The binder covered a patch of strands and adjoining loops on the Ig-like C2-type domain of human V-set and immunoglobulin domain-containing protein 1. Aromatic and aliphatic side chains lay along the strands, bordered by prolines and polar residues in the loops. All structures and binding effects described here were computed, and none was tested by experiment.

Target sequence: PSKPLCSVQGRPETGHTISLSCLSALGTPSPVYYWHKLEGRDIVPVKENFNPTTGILVIGNLTNFEQGYYQCTAINRLGNSSCEIDLT

Starting design, a minibinder of 94 residues: SEEERRVERQIAETKQYIEETKGVLRTLAGLRQMYLRKKAKSGGEDAAAFQDLINMAESDMRNFRQDKRDFKALLARKKAELAALRAARRAASH

Structure prediction before any mutation:
């Protein structure tokens, strides 16, 4: 798919709910989306639930432990591409 | 005929979708294998989180396997349609 657009919705302050969105361009079969947290060169899992078909990762109670770099990989029949969010 | 050529294009498109769906399945299988390796090196919460990613990849693979089955069924129907159109054309020529 085309390079997805990563964005943050909500107030990124302690105690608030935010959502991370990953959306690929229109015109292809909808991709599936996989969210990872990046620590240096390593991939660590996100602890929050997300739905691979929507591209939305909800962080229900933002704390210091959720800070970091997040990567979304979009996959469809045309290939894969990614975008990142710096949530610090 | 124009009708035959249209169905021929549809067959080619459906074959392409099948191959592309196989590509998605290979990518998801690669992710699943990566998550398995990372889980094996992880403990506690991280291992549980990787298991969730494995479950998601497996669910998506099931969905794309169903898509592949549907495309294969569509391909079979289109091939039958083309054969019927060709038979009708030959009958009209004689």
């Amino acid at each position: 798919p085309s390079k997805p657009l990563c964005s943050v919705q909500g107030r990124p302050e302690t105690g608030h709910t935010i959502s991370l969105s990953c959306l690929s361009a229109l015109g292809t079969p909808s991709p599936v989306y996989y969210w990872h947290k990046l620590e240096g060169r390593d991939i660590v899992p996100v602890k929050e639930n997300f739905n691979p078909t929507t591209g939305i990762l909800v962080i229900g109670n933002l704390t210091n432990f959720e800070q970091g770099y997040y990567q979304c990989t979009a996959i469809n029949r045309l290939g894969n591409s990614s975008c990142e969010i710096d949530l610090t | 005929s124009e009708e035959e050529r249209r169905v021929e294009r549809q067959i080619a498109e459906t074959k392409q979708y099948i191959e592309e769906t196989k590509g998605v399945l290979r990518t998801l299988a690669g992710l699943r294998q990566m998550y398995l390796r990372k889980k094996a090196k992880s403990g506690g919460e991280d291992a549980a989180a990787f298991q969730d990613l494995i479950n998601m990849a497996e669910s998506d693979m099931r969905n794309f396997r169903q898509d592949k089955r549907d495309f294969k069924a569509l391909l079979a129907r289109k091939k039958a349609e083309l054969a019927a159109l060709r038979a009708a054309r030959r009958a009209a020529s004689h």

The binder met this surface with two helices. Leu28, Leu31 and Tyr35 of helix 1, together with Met56, Ala57 and Asp60 of helix 2, surrounded the target's strand residue Tyr34. The earlier part of helix 1 lay against the target loop carrying Asn76 and Arg77, while the beginning of helix 2 covered target Pro45. Each round introduced mutations into the template, meaning the best design up to that point, and was judged against it.

## Round 1: Ala48Glu

Ala48Glu, in helix 2, was predicted to leave binding essentially unchanged. Neither alanine nor glutamate kept up any contact with the target. Nearby binder Asp46 gained a salt bridge to target Lys47, but this brought no clear benefit, perhaps because charges at an interface's edge are already well served by water. The starting design remained the template.

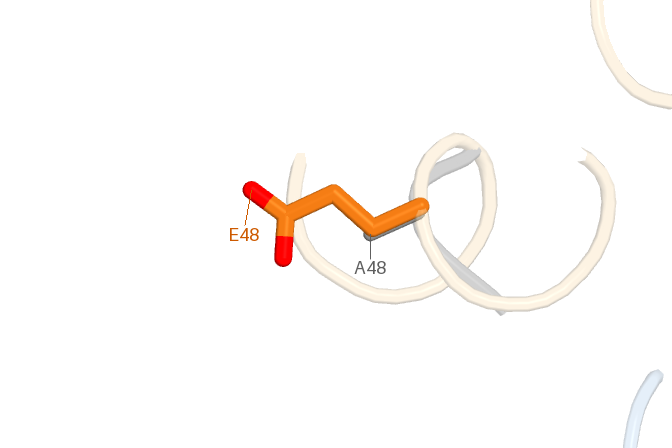
Ala48Glu is shown with the old side chain in gray and the new one in orange; target residues, blue in close-ups, were too distant to be drawn. These views use one predicted model apiece and draw its polar contacts as dashes; only those that persist from model to model count as bonds in the text.

## Round 2: Tyr17Trp and Thr27Ser

Together, Tyr17Trp and Thr27Ser in helix 1 were predicted to strengthen binding greatly. Tyr17 had rested against target Arg77, whereas the larger tryptophan lay against Thr28 in another target loop. At position 27, threonine's packing against target Ile75 gave way to a hydrogen bond from serine to the target's strand residue Asn80.

Other contacts shifted too. Binder Leu28 reached target Ile75, and binder Phe64 and Phe71 settled against target Pro29 and Thr28, respectively, while binder Glu20 lost its salt bridge to target Arg77. Broader nonpolar packing and the new hydrogen bond plausibly outweighed that loss, although neither mutation could be credited on its own. Both were carried forward in the new template.

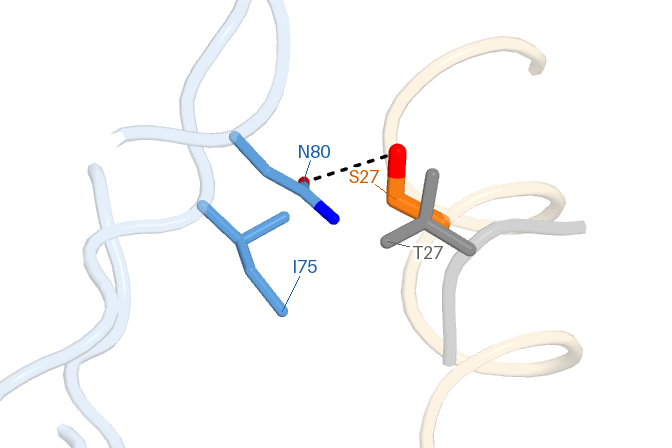
Thr27Ser is shown beside target Ile75 and Asn80.

## Round 3: Val24Asp

Val24Asp was far inferior to the template by the score. This helix 1 valine had packed against target Ile75 and Asn76. Aspartate kept the Asn76 contact and formed a hydrogen bond to the backbone of target Arg77, and binder Glu20 regained its salt bridge to that arginine. However, the bond between binder Ser27 and target Asn80 disappeared. That loss, along with the cost of stripping water from a carboxylate, may have exceeded the value of the added polar contacts. Valine was retained.

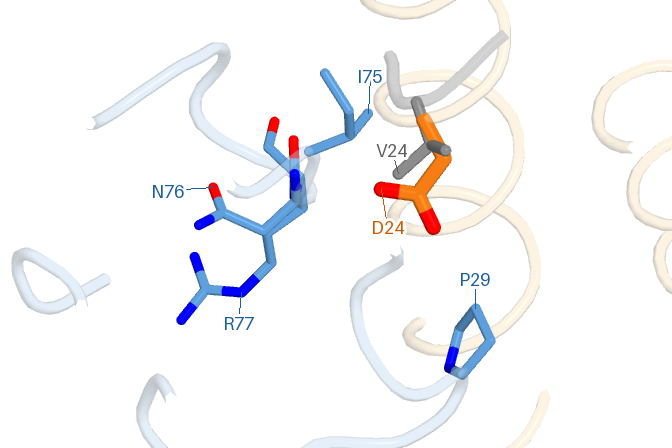
Val24Asp appears among target Pro29, Ile75, Asn76 and Arg77.

## Round 4: Val24Ile

At the same position, Val24Ile came out about level with the template. Isoleucine stayed against target Asn76, gave up Ile75 and reached Pro29 and Arg77. Since both replacements of Val24 lost the Ile75 contact, that loss alone was unlikely to explain the aspartate result. The site seemed to accept a slightly larger nonpolar side chain much more readily than a negative charge. With no clear gain, the template kept valine.

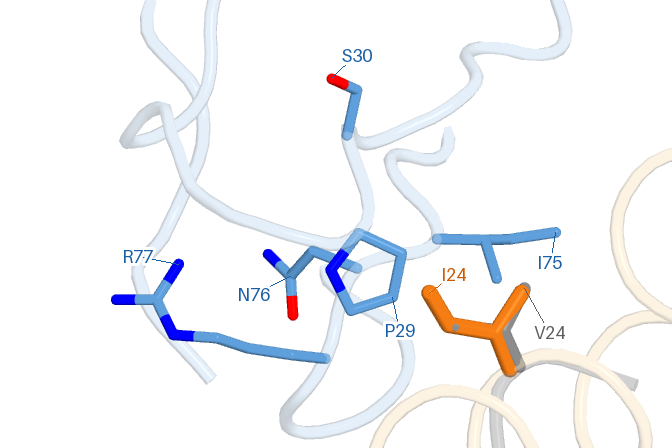
Val24Ile is drawn with target Pro29, Ser30, Ile75, Asn76 and Arg77.

## Round 5: Phe50Tyr and Asp60Leu

The helix 2 pair Phe50Tyr and Asp60Leu was predicted to weaken binding severely. In the template, binder Phe50 lay against target Val44 and Pro45, and binder Asp60 hydrogen-bonded to target Tyr34 while touching Pro52. The variant could not be placed reliably on the target, so its contacts were unknown. Leucine could not have supplied aspartate's hydrogen bond, and tyrosine added a hydroxyl near a nonpolar patch. Either might have been responsible, and neither was kept.

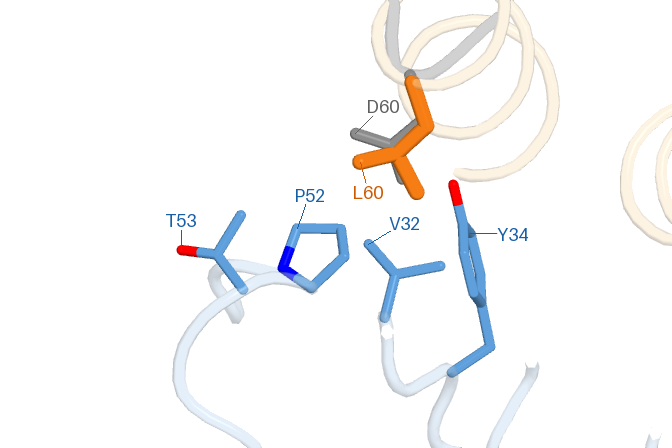
Asp60Leu is shown with target Val32, Tyr34, Pro52 and Thr53, with the variant laid onto the template's pose.

## Round 6: Ser27Asp

By the score, Ser27Asp was greatly inferior. The helix 1 serine had hydrogen-bonded to target Asn80, but no dependable bound arrangement emerged with aspartate. A larger, charged side chain, unable to donate a hydrogen bond as a hydroxyl does, may have fitted poorly between target Asn80 and the nonpolar Ile75. Ser27 stayed in the template.

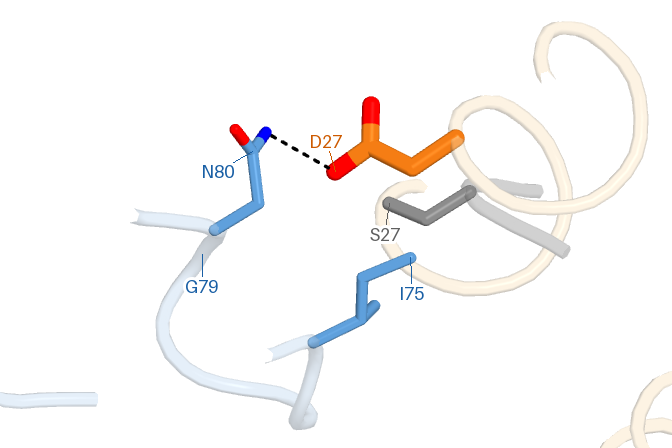
Ser27Asp appears next to target Ile75, Gly79 and Asn80.

## Round 7: Phe50Gly and Phe71Ala

Combining Phe50Gly with Phe71Ala was predicted to weaken binding sharply. These binder rings sat far apart on helix 2, with Phe50 against target Val44 and Pro45 and Phe71 against target Thr28. Without them, the binder's position became uncertain. The pair presumably removed useful packing at both ends of the interface, and glycine may also have loosened the helix. The two effects could not be separated, and both phenylalanines were retained.

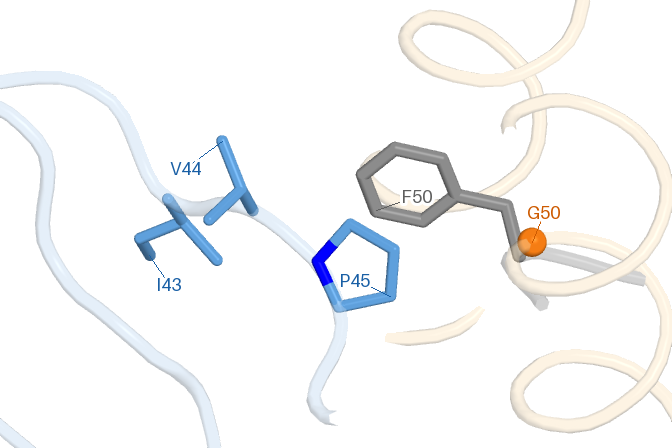
Phe50Gly is superimposed on the template's pose beside target Ile43, Val44 and Pro45.

## Round 8: Trp17Phe and Ser27His

The variant carrying Trp17Phe and Ser27His scored as far inferior and was set aside. The template had used these helix 1 positions to pack against target Thr28 and hydrogen-bond to target Asn80, respectively. The new complex was too uncertain to show whether either contact survived. Phenylalanine offered less surface than tryptophan, and histidine may have been too bulky for serine's place, but neither change was tested alone.

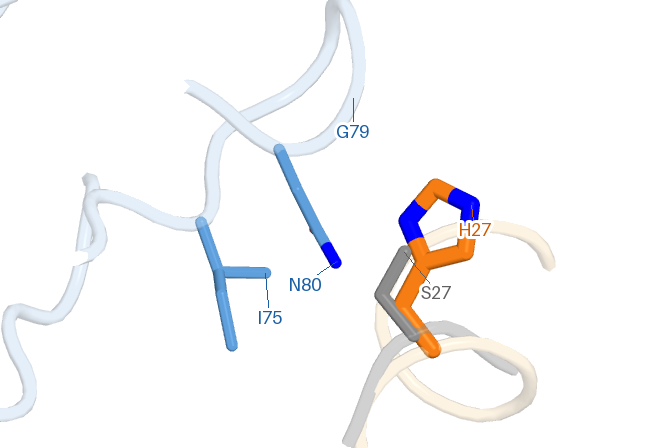
Ser27His is overlaid on the template's pose with target Ile75, Gly79 and Asn80.

## Round 9: Glu20Leu and Asp46Asn

Much weaker binding was predicted for Glu20Leu with Asp46Asn. Glu20 in helix 1 had leaned on target Arg77, and Asp46 in helix 2 on target Pro45. Each mutation removed a negative charge near a basic part of the target, around Arg77 and Lys47, which may have reduced electrostatic attraction. With no trustworthy model of the bound variant, that explanation remained tentative. The template was unchanged.

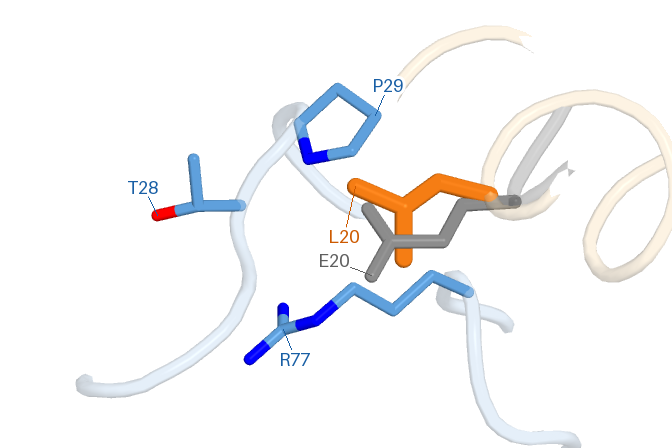
Glu20Leu is shown near target Thr28, Pro29 and Arg77.

## Round 10: Leu31Ser

Leu31Ser, in helix 1, was predicted to weaken binding by a wide margin. Leucine had formed part of the nonpolar surround of target Tyr34. The serine variant had no well-defined placement, but so short and polar a side chain would probably have left part of that ring uncovered. The result suggested that hydrophobic bulk mattered here, and Leu31 was kept.

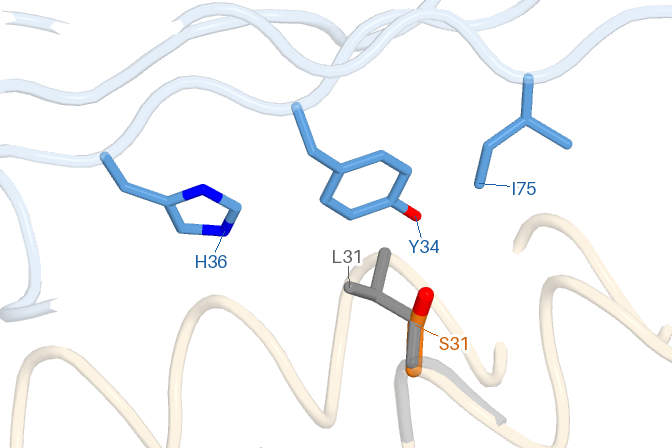
Leu31Ser is laid onto the template's pose alongside target Tyr34, His36 and Ile75.

## Round 11: Leu36Ile and Asn55Arg

Leu36Ile in helix 1 and Asn55Arg in helix 2 together made no appreciable difference to the score. Neither position engaged the target consistently, before or after mutation. Although they adjoined the binder's interface residues Tyr35 and Met56, the turn of each helix probably directed them away from the target. The pair was not carried forward.

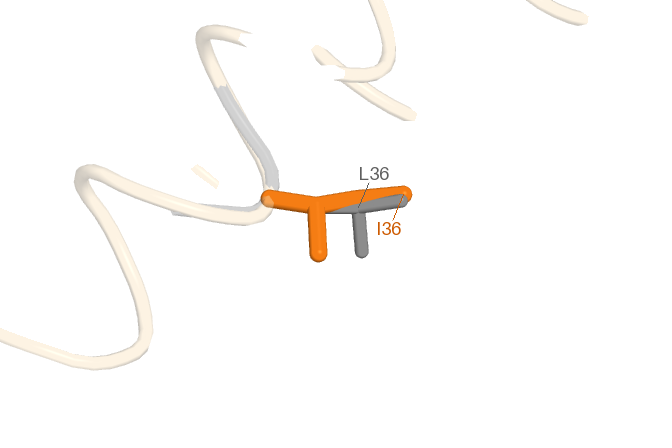
Leu36Ile is shown with no target residue near enough to be drawn.

## Round 12: Phe50Leu

The single mutation Phe50Leu was far inferior by the score. The helix 2 phenylalanine had covered target Val44 and Pro45, where a strand ran into a loop, and with leucine the binding arrangement was left unresolved. Hydrophobic character alone therefore appeared insufficient. A broad, flat ring often packs well against proline, which may explain the preference. This fitted the earlier glycine variant, while tyrosine's suitability remained open because it had been paired with Asp60Leu. The binder kept Phe50.

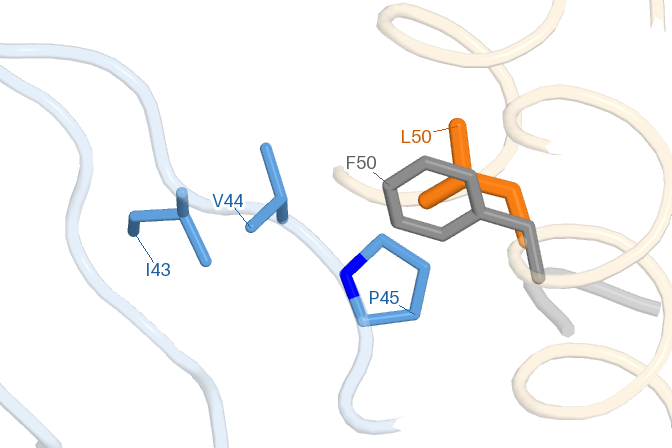
Phe50Leu appears with target Ile43, Val44 and Pro45.

## Round 13: Asp60Asn

Asp60Asn was predicted to weaken binding greatly. The helix 2 aspartate had hydrogen-bonded to target Tyr34 and packed against Pro52; no reliable contacts could be assigned to its replacement. Asparagine has nearly the same size but is neutral and generally a weaker hydrogen bond acceptor. The result thus pointed to a need for the carboxylate itself, probably as a partner for the tyrosine hydroxyl, consistent with the earlier variant containing Asp60Leu. Aspartate was retained.

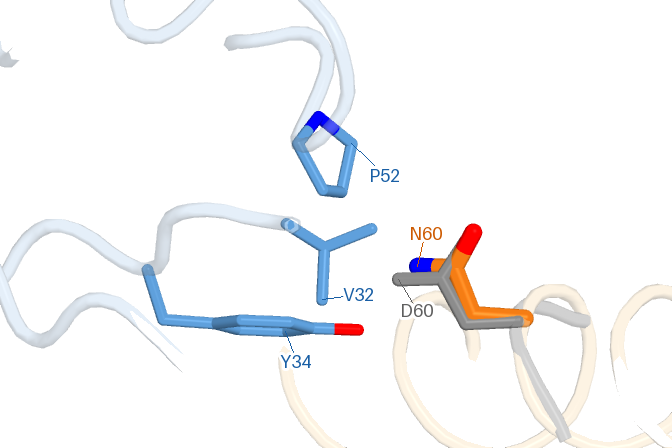
Asp60Asn is placed on the template's pose beside target Val32, Tyr34 and Pro52.

## Round 14: Glu20Asn

Glu20Asn was superior to the template by the score. Glutamate at this helix 1 position had packed against target Arg77, without a salt bridge since round 2. The shorter asparagine preserved that packing and added a hydrogen bond to the backbone of target Thr28. Binder Val24 also gained contact with target Pro29.

The amide, able both to donate and to accept hydrogen bonds, seemed better matched to this loop. The result also showed that a negative charge at position 20 was dispensable, so losing that charge alone was an unlikely explanation for round 9. Asn20 was carried forward in the new template.

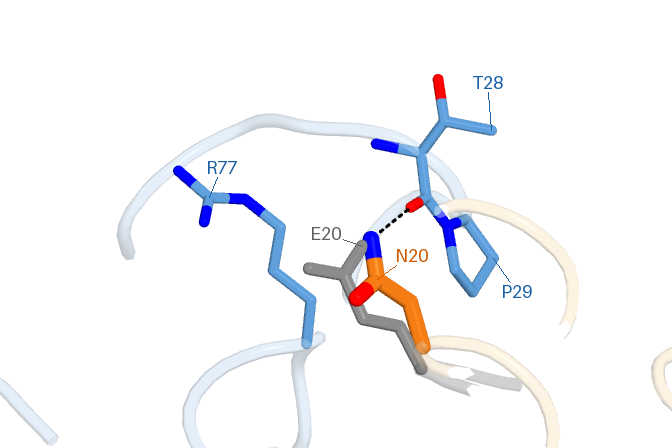
Glu20Asn is drawn with target Thr28, Pro29 and Arg77.

## Round 15: Asn20Trp

Relative to the new template, Asn20Trp was predicted to weaken binding drastically. Asparagine had spanned two target loops, bonding to the Thr28 backbone and touching Arg77. The tryptophan variant yielded no credible complex, possibly because its large ring crowded this space and could not reproduce the bond. Along with the variant containing Glu20Leu, this suggested a preference for a compact polar residue. Asn20 remained.

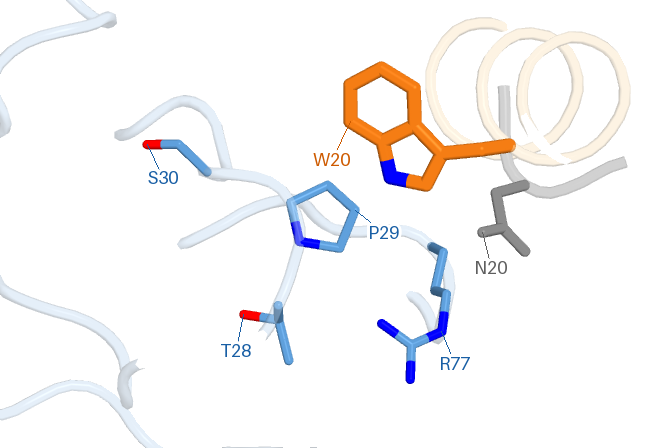
Asn20Trp is shown among target Thr28, Pro29, Ser30 and Arg77.

## Round 16: Leu28Met

Leu28Met proved greatly inferior by the score. This helix 1 leucine had packed against both Tyr34 and Ile75 on the target's strands, whereas the methionine variant could not be positioned with confidence. Methionine is also nonpolar and similar in volume, so the contacts did not readily explain so large a loss. Leucine's branched, less flexible shape may have mattered, and it was kept.

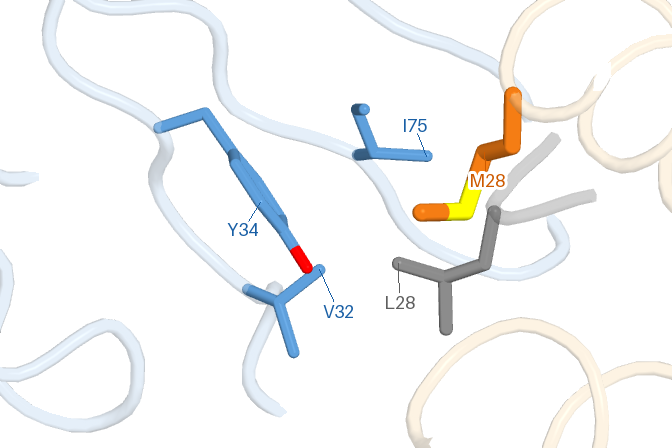
Leu28Met appears beside target Val32, Tyr34 and Ile75.

## Round 17: Asp60Arg and Phe64Tyr

Asp60Arg and Phe64Tyr, both in helix 2, were together predicted to weaken binding severely. Asp60 had bonded to target Tyr34 and touched Pro52, while Phe64 had covered target Pro29 and Val32. How the variant would sit was unclear. Arginine removed the carboxylate, as had the other poorly scoring replacements at position 60, and might alone have accounted for the loss. The effect of the added hydroxyl at position 64 could not be isolated. Neither mutation was adopted.

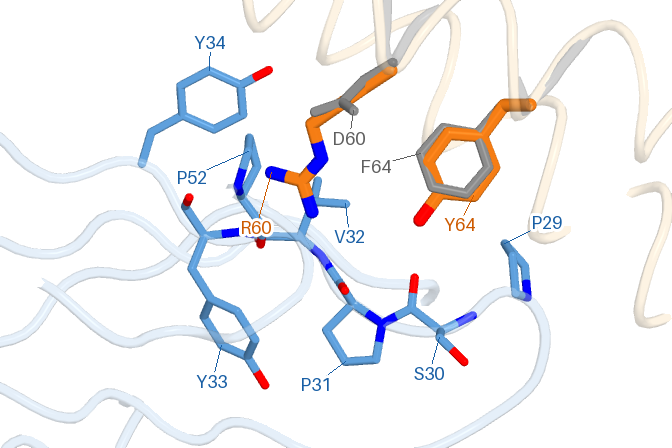
Asp60Arg and Phe64Tyr are overlaid on the template's pose, with target residues including Pro29, Val32, Tyr34 and Pro52.

## The final design and the target's preferences

The best design was the round 14 template, which carried Tyr17Trp, Glu20Asn and Thr27Ser. It was far superior to the starting design by the score, and its interface was modeled with confidence.

Final sequence: SEEERRVERQIAETKQWIENTKGVLRSLAGLRQMYLRKKAKSGGEDAAAFQDLINMAESDMRNFRQDKRDFKALLARKKAELAALRAARRAASH

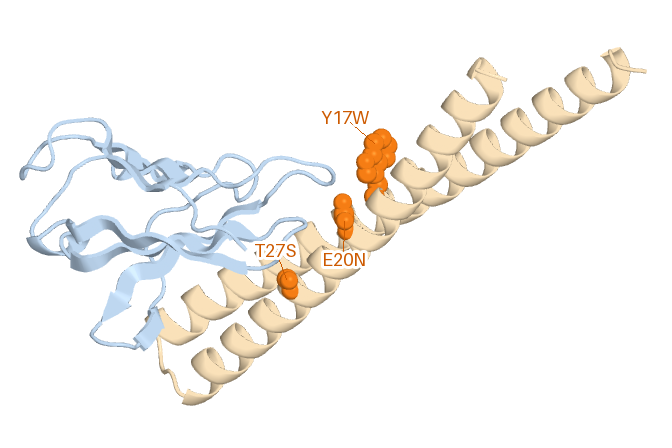
The whole final complex is shown with the target in pale blue, the binder in pale orange and the side chains that differ from the start as orange spheres.

The predictions favored a close nonpolar fit around target Tyr34, with leucines at binder positions 28 and 31 and aspartate at 60 as a hydrogen bond partner. They also favored phenylalanine at binder position 50, over target Val44 and Pro45. Binder Tyr35, Ala49, Leu53, Met56 and Ala57 contributed contacts but were never varied.

Toward the target's Thr28 and Arg77 loops, the preferred binder had asparagine at 20 for a hydrogen bond to the target backbone, valine or isoleucine at 24, and serine at 27 facing target Asn80. Binder Trp17, Phe64 and Phe71 supplied aromatic cover for target Thr28 and Pro29, although these were tested only in paired mutations.

The changes to avoid, by these predictions, were aspartate at 24 or 27, a bulky ring at 20, loss of the carboxylate at 60, and smaller or differently shaped side chains at 28, 31 and 50. Mutations at the noncontacting positions 36, 48 and 55 offered no predicted gain.